The surface covered by this binder consisted mostly of strands, bordered by loops, with hydrophobic side chains lying among histidines and charged residues. It belongs to the capsid decoration protein of Terapinvirus.

The target sequence: MANYDKYNSKVGGFRAPLAADWSTDDLKEVIGVGLNASGQIVKGGGSTGLVGILVLTKALKAGDIVDPMVRGHVTDFGGNPGTIYYADPTTGVVNSTSAAGKYRVGHTVGKDFLVVDFNKTPVAA

The starting design, a 64-residue minibinder: SLTPEEQRLFEQGRLTYEARSYIELRQYGEAKAAGATDEEFIRWWMEWDRRWEEKDRANRERQQ

Computed backbone of the complex, before any changes:
Amino acid sequence: MANYDKYNSKVGGFRAPLAADWSTDDLKEVIGVGLNASGQIVKGGGSTGLVGILVLTKALKAGDIVDPMVRGHVTDFGGNPGTIYYADPTTGVVNSTSAAGKYRVGHTVGKDFLVVDFNKTPVAA
Amino acid sequence: SLTPEEQRLFEQGRLTYEARSYIELRQYGEAKAAGATDEEFIRWWMEWDRRWEEKDRANRERQQ
Repeated sequence: MANYDKYNSKVGGFRAPLAADWSTDDLKEVIGVGLNASGQIVKGGGSTGLVGILVLTKALKAGDIVDPMVRGHVTDFGGNPGTIYYADPTTGVVNSTSAAGKYRVGHTVGKDFLVVDFNKTPVAA
Repeated sequence: SLTPEEQRLFEQGRLTYEARSYIELRQYGEAKAAGATDEEFIRWWMEWDRRWEEKDRANRERQQ
């Protein structure tokens, strides 16, 4: 089960409202997010492509302000150690399978510690 | 451990995110081969990341 903290002061002030209630099934999962045409946060790329990740521990509601992470780390991740992780451009699903069009999220240094350094340039074909 | 060039770029705040990722994955592999626990490496990483933020900030201020 994953948590996150935002440690990247360079990204200060990037806040946007959720477009929809955050599903209880997505709580504590690392999810790639983007913006829809109204500037609201959606799972997956929306109108912009992925802009970062969220890992919410509370079931926030549409309109609640969130701050997607682009740089920082996630504890209690539960992945494979020493492994690069990618987010699907459409669904925001994060796993270690590389494919053209996915976004690199970061890498684990231990199974429960994901270093986040989100690459806004998708993996090349 | 960092090569002399990597150390120099670190101190100047000029590592790219790709170079930083490569260093961290390599350092993790080396630490594990030397018998470090994940907890020990994470403590190193937390201090490394804190120092990087200081160097990166100082570099951006010099670039004004």

The binder's second helix lay across the target's I84, R104 and H107, while its third ran over V109, F113, V115, H73 and R71. Every change we will look at was made in the binder. Nothing was measured experimentally: both the structures and the effects on binding were computational predictions.

## Round 1: Position 24

Changing E to L at position 24 was predicted to impair binding. The glutamate, in helix 2, had rested against the target's H107 and hydrogen-bonded to it. Leucine cannot make that bond, which may be why the variant could not be placed reliably. The starting design remained the current lead.

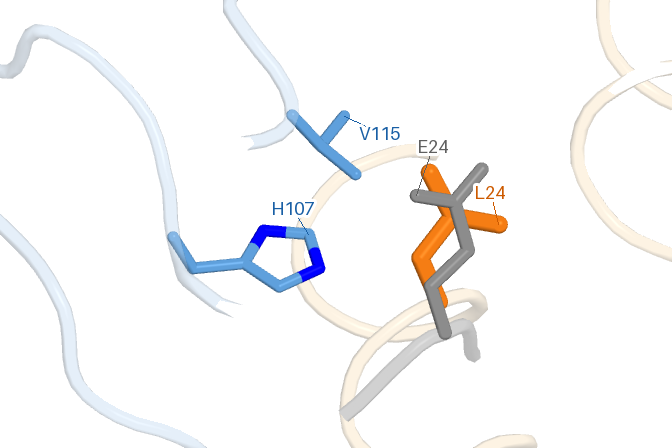
E to L at position 24 near H107 and V115, with the old side chain gray, the new one orange and the target's residues blue. These views use one predicted model apiece and draw its polar contacts as dashes; the text follows the consensus of the predictions, so the two can differ.

## Round 2: Position 24 again

With E to K at position 24, the modelled interface deteriorated sharply. No dependable binding mode emerged. Lysine reverses the charge and cannot accept a hydrogen bond, so both results suggest that the target's H107 favored an acidic partner.

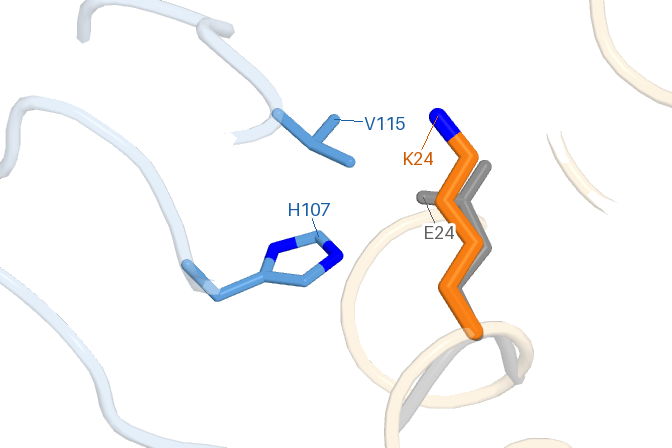
E to K at position 24, overlaid on the earlier pose, beside target H107 and V115.

## Round 3: Position 22

Y to D at position 22 was predicted to boost binding greatly, and this variant became the current lead. The tyrosine, in helix 2, had made no lasting target contact, and the aspartate only grazed the target's R104. Charge attraction may have helped, but the contacts hardly explain so large a gain.

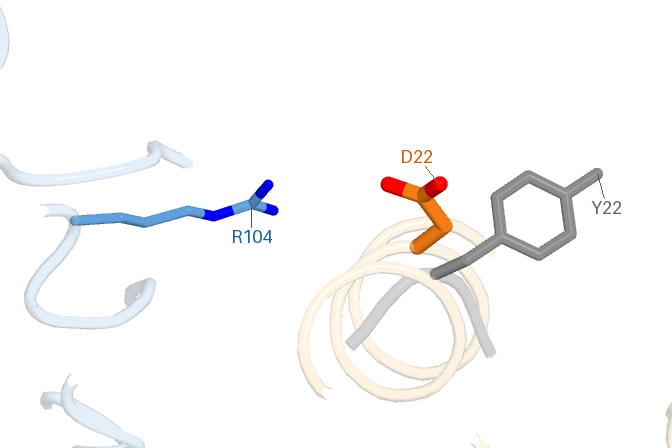
Y to D at position 22, with target R104.

## Round 4: Positions 8, 24 and 41

Together, R to E at position 8, E to M at 24 and F to W at 41 were expected to reduce affinity severely. Binder R8, in helix 1, had no steady partner, whereas E24 had bonded to target H107 and F41 had leaned on target V109. The variant's placement was uncertain. Losing E24 is a plausible cause, though these changes were not separated.

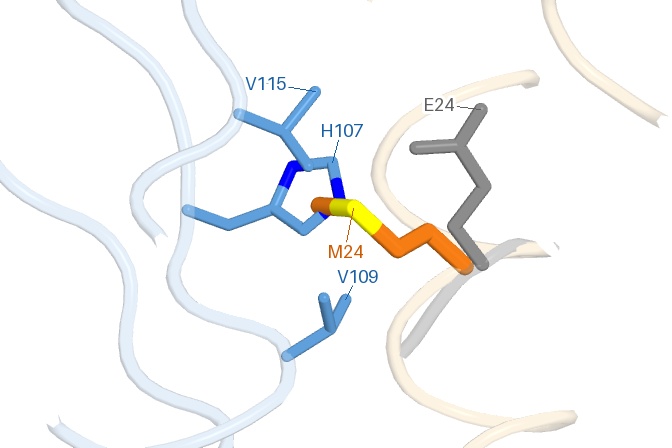
E to M at position 24, superimposed on the earlier pose, with target H107, V109 and V115.

## Round 5: Position 60

R to E at position 60 was predicted to diminish binding. Neither side chain, late in helix 3, steadily touched the target. Elsewhere, binder W45 lost contact with target H73, and binder Y17 met target R71, but the link to position 60 was unclear.

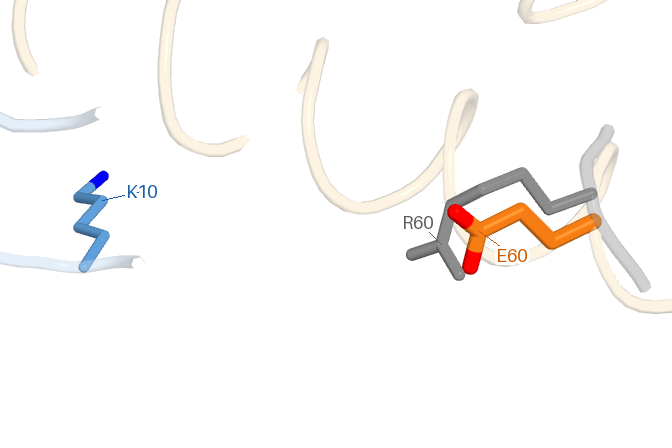
R to E at position 60, with target K10.

## Round 6: Positions 28, 45 and 53

After Y to I at position 28, W to V at 45 and E to S at 53, the modelled interface deteriorated badly. Binder Y28 had covered the target's P81, G82, V109 and G110, and W45 its H73, F113 and V115, while E53 merely brushed its K10. No reliable pose remained, perhaps because two broad aromatic surfaces had gone at once.

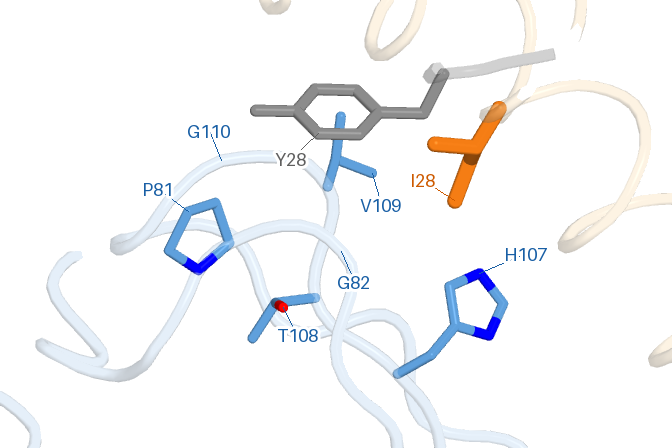
Y to I at position 28, among target P81, G82 and H107 through G110.

## Round 7: Positions 18, 42 and 56

The combination of E to S at position 18, I to D at 42 and D to E at 56 was predicted to impair binding. Position 18 traded a salt bridge with target R104 for a hydrogen bond to target D117. The aspartate at 42 still touched target F113 and bonded to the backbone of target G110, while position 56 stayed unengaged. The new bonds may not have repaid a lost ion pair and a charge placed against a hydrophobic ring.

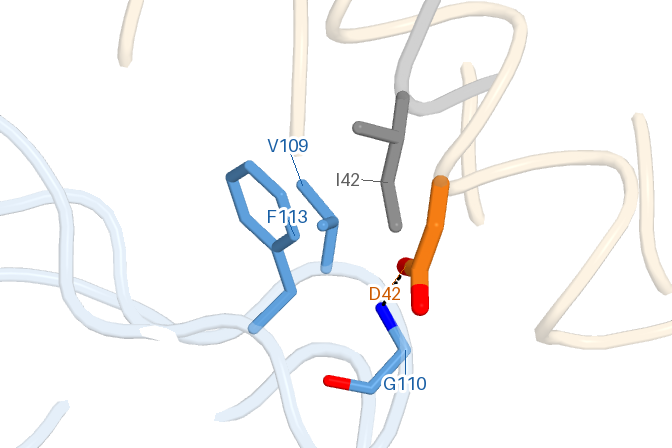
I to D at position 42, with target V109, G110 and F113.

## Round 8: Position 45

W to H at position 45, in helix 3, was expected to reduce affinity. Histidine kept contact with the target's F113 and V115, but hydrogen-bonded to its H73 where tryptophan had packed. Binder Y28 also lost packing against target P81 and G110. The smaller, more polar ring probably covered this patch less well.

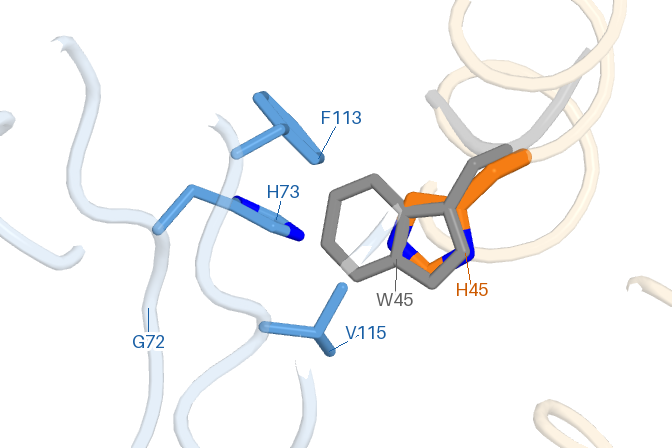
W to H at position 45, with target G72, H73, F113 and V115.

## Round 9: Position 45 again

Changing W to V at position 45 was predicted to diminish binding. Valine lost the target's H73 and only skimmed its V109, F113 and V115. Taken with the histidine result, this suggests that the site wanted breadth as well as hydrophobicity.

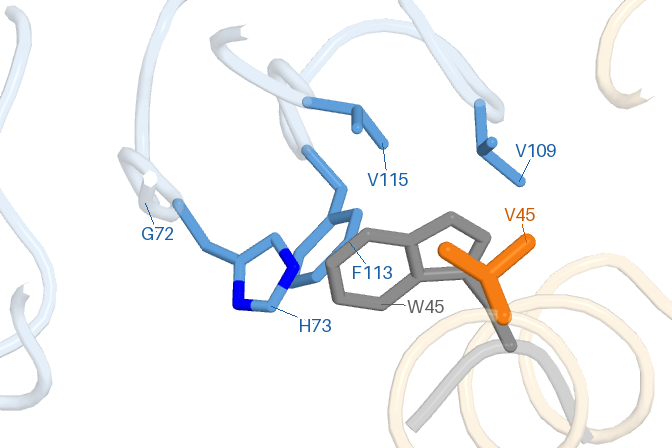
W to V at position 45, facing target H73, V109, F113 and V115.

## Round 10: Position 21

With S to T at position 21, the modelled interface improved, and the change joined D22 in the current lead. The serine, in helix 2, had hydrogen-bonded to the target's R104 and H107. Threonine kept the first bond and nestled against target I84 and H107. Its extra methyl group likely supplied packing without sacrificing the hydroxyl.

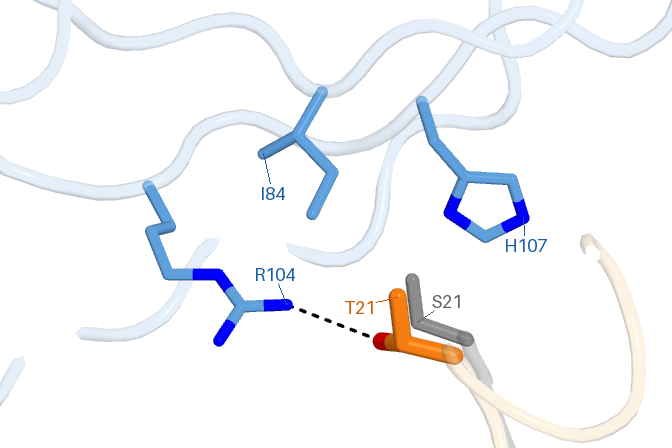
S to T at position 21, with target I84, R104 and H107.

## Round 11: Positions 25, 42 and 46

L to D at position 25, I to D at 42 and M to D at 46 were together predicted to impair binding severely. Binder L25 had sat against the target's G82, I84 and H107, I42 against its F113, and M46 against its H73. The variant found no convincing placement, plausibly because burying three carboxylates means stripping away tightly held water.

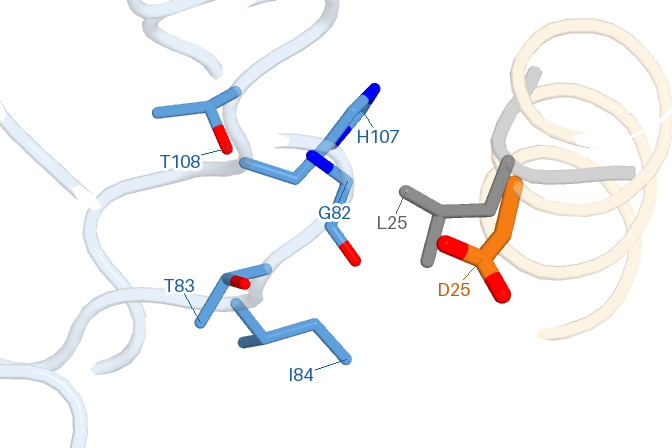
L to D at position 25, overlaid on the earlier pose, near target G82, I84 and H107.

## Round 12: Positions 17, 52 and 56

Y to S at position 17, W to I at 52 and D to E at 56 were expected to enhance affinity, and all three entered the current lead. Serine gave up the tyrosine's packing against target R104, D117 and N119, but kept the bond to the D117 backbone and added one to its side chain. Position 52 scarcely touched target R71 before or after. The longer acid at 56 formed a salt bridge with that arginine as binder D49 and E53 lost theirs, and binder T21 gained a hydrogen bond to target H107. No single change can take the credit.

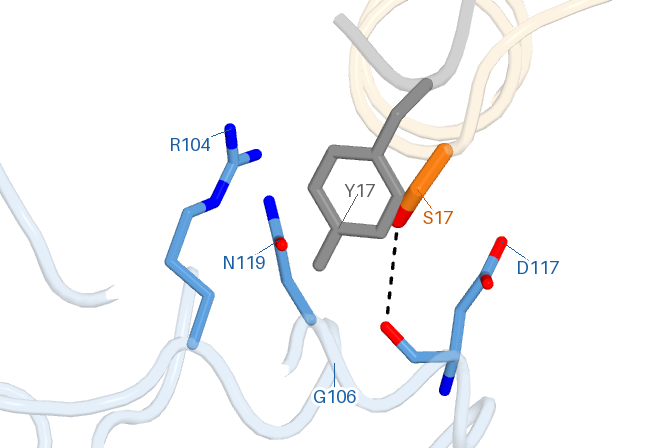
Y to S at position 17, with target R104, G106, D117 and N119.

## Round 13: Position 56

On changing E to Q at position 56, the modelled interface deteriorated. Glutamine, similar in size but neutral, lost the salt bridge to target R71. Binder E53 took over that pairing, while binder R20 lost its bridge to target D117. In this setting, the charge at 56 appeared to matter.

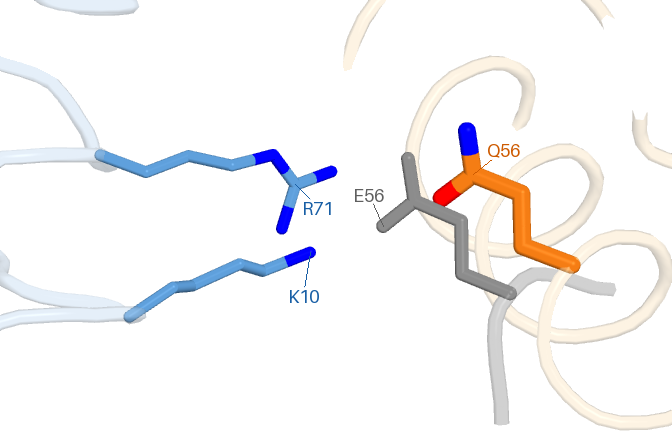
E to Q at position 56, with target K10 and R71.

## Round 14: Position 25

L to K at position 25 was predicted to diminish binding greatly. Leucine had fitted against the target's G82, I84 and H107, and with lysine the pose became uncertain. As the earlier aspartate also hinted, this spot seemed poorly suited to a charge of either sign.

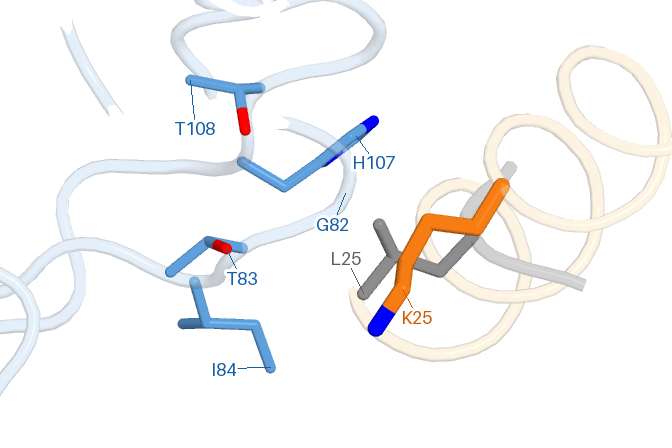
L to K at position 25, near target G82, I84 and H107.

## Round 15: Positions 18, 28 and 56

Combining E to L at position 18, Y to Q at 28 and E to K at 56 was expected to reduce affinity sharply. Binder E18 had only brushed target R104 and N119, but Y28 had spanned the target's P81, G82, V109 and G110, and E56 had paired with its R71. The complex could not be modelled confidently; lost packing and charge repulsion may both have contributed.

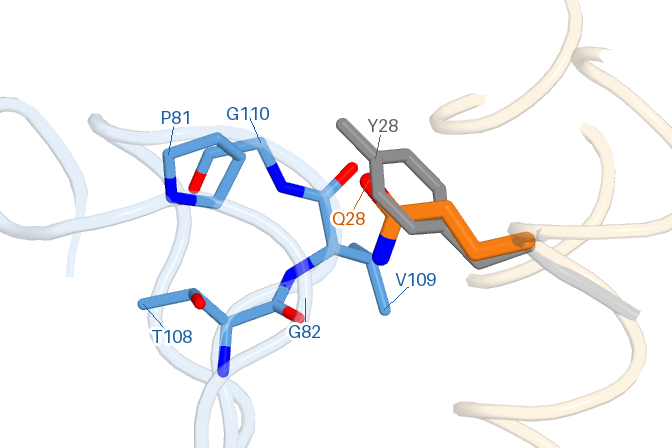
Y to Q at position 28, superimposed on the earlier pose, with target P81, G82, V109 and G110.

## Round 16: Position 20

R to D at position 20 was predicted to impair binding greatly. The arginine, in helix 2, had sat near the like-charged target R71 but also formed a salt bridge with target D117. Aspartate made no steady contact, so losing the bridge apparently outweighed any relief from repulsion.

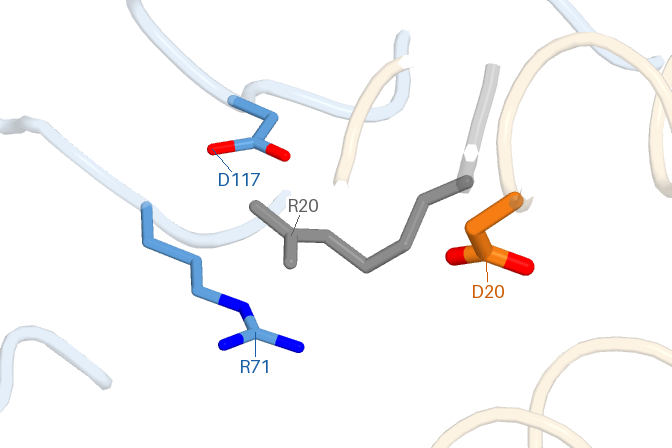
R to D at position 20, with target R71 and D117.

## Round 17: Positions 38, 42 and 60

With D to E at position 38, I to L at 42 and R to V at 60, all in helix 3, the modelled interface deteriorated. Position 38 let go of target G110, and position 60 lost a faint contact with target K10, although leucine reached target H73 as well as F113. Binder T21 and L25 both lost target I84, and binder R20 lost its salt bridge. Those losses may have outweighed the new contacts.

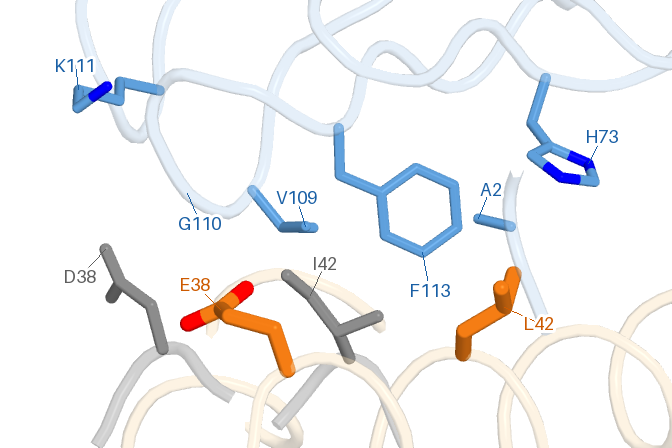
I to L at position 42 and D to E at 38, near target H73, V109, G110 and F113.

## The resulting design and its lessons

The best design overall came from round 12. It carried S17, T21, D22, I52 and E56, and its modelled interface was confident and greatly improved over the start.

Its sequence: SLTPEEQRLFEQGRLTSEARTDIELRQYGEAKAAGATDEEFIRWWMEWDRRIEEKERANRERQQ

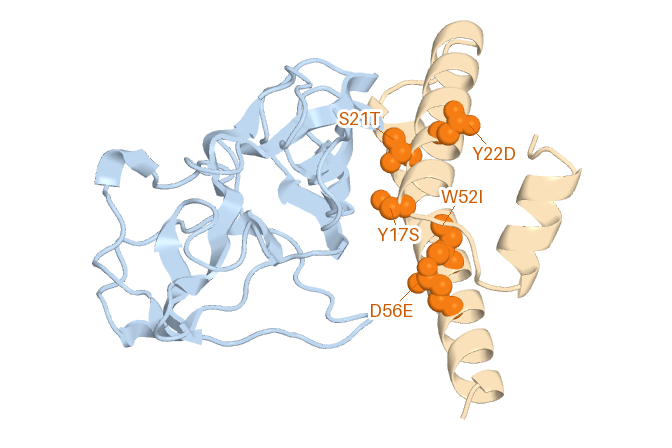
The whole final complex, with the target pale blue, the binder pale orange and side chains that differ from the start as orange spheres.

So what did this target want? The predictions favored a hydrophobic center, with binder L25 against target I84 and a broad aromatic at 45 over target H73, F113 and V115. Binder Y28, F41, I42 and M46 extended that surface, though they were only changed in combinations. Beside target H107, the predictions preferred glutamate at 24 and threonine at 21.

Around that center, they favored complementary charges: arginine at 20 for target D117, glutamate at 56 for target R71, and aspartate at 22 near target R104. A small hydrogen-bonding residue at 17 was compatible with this arrangement. They argued against putting a charge at 25, shrinking 45, removing the acid at 24 or 56, and reversing the charge at 20.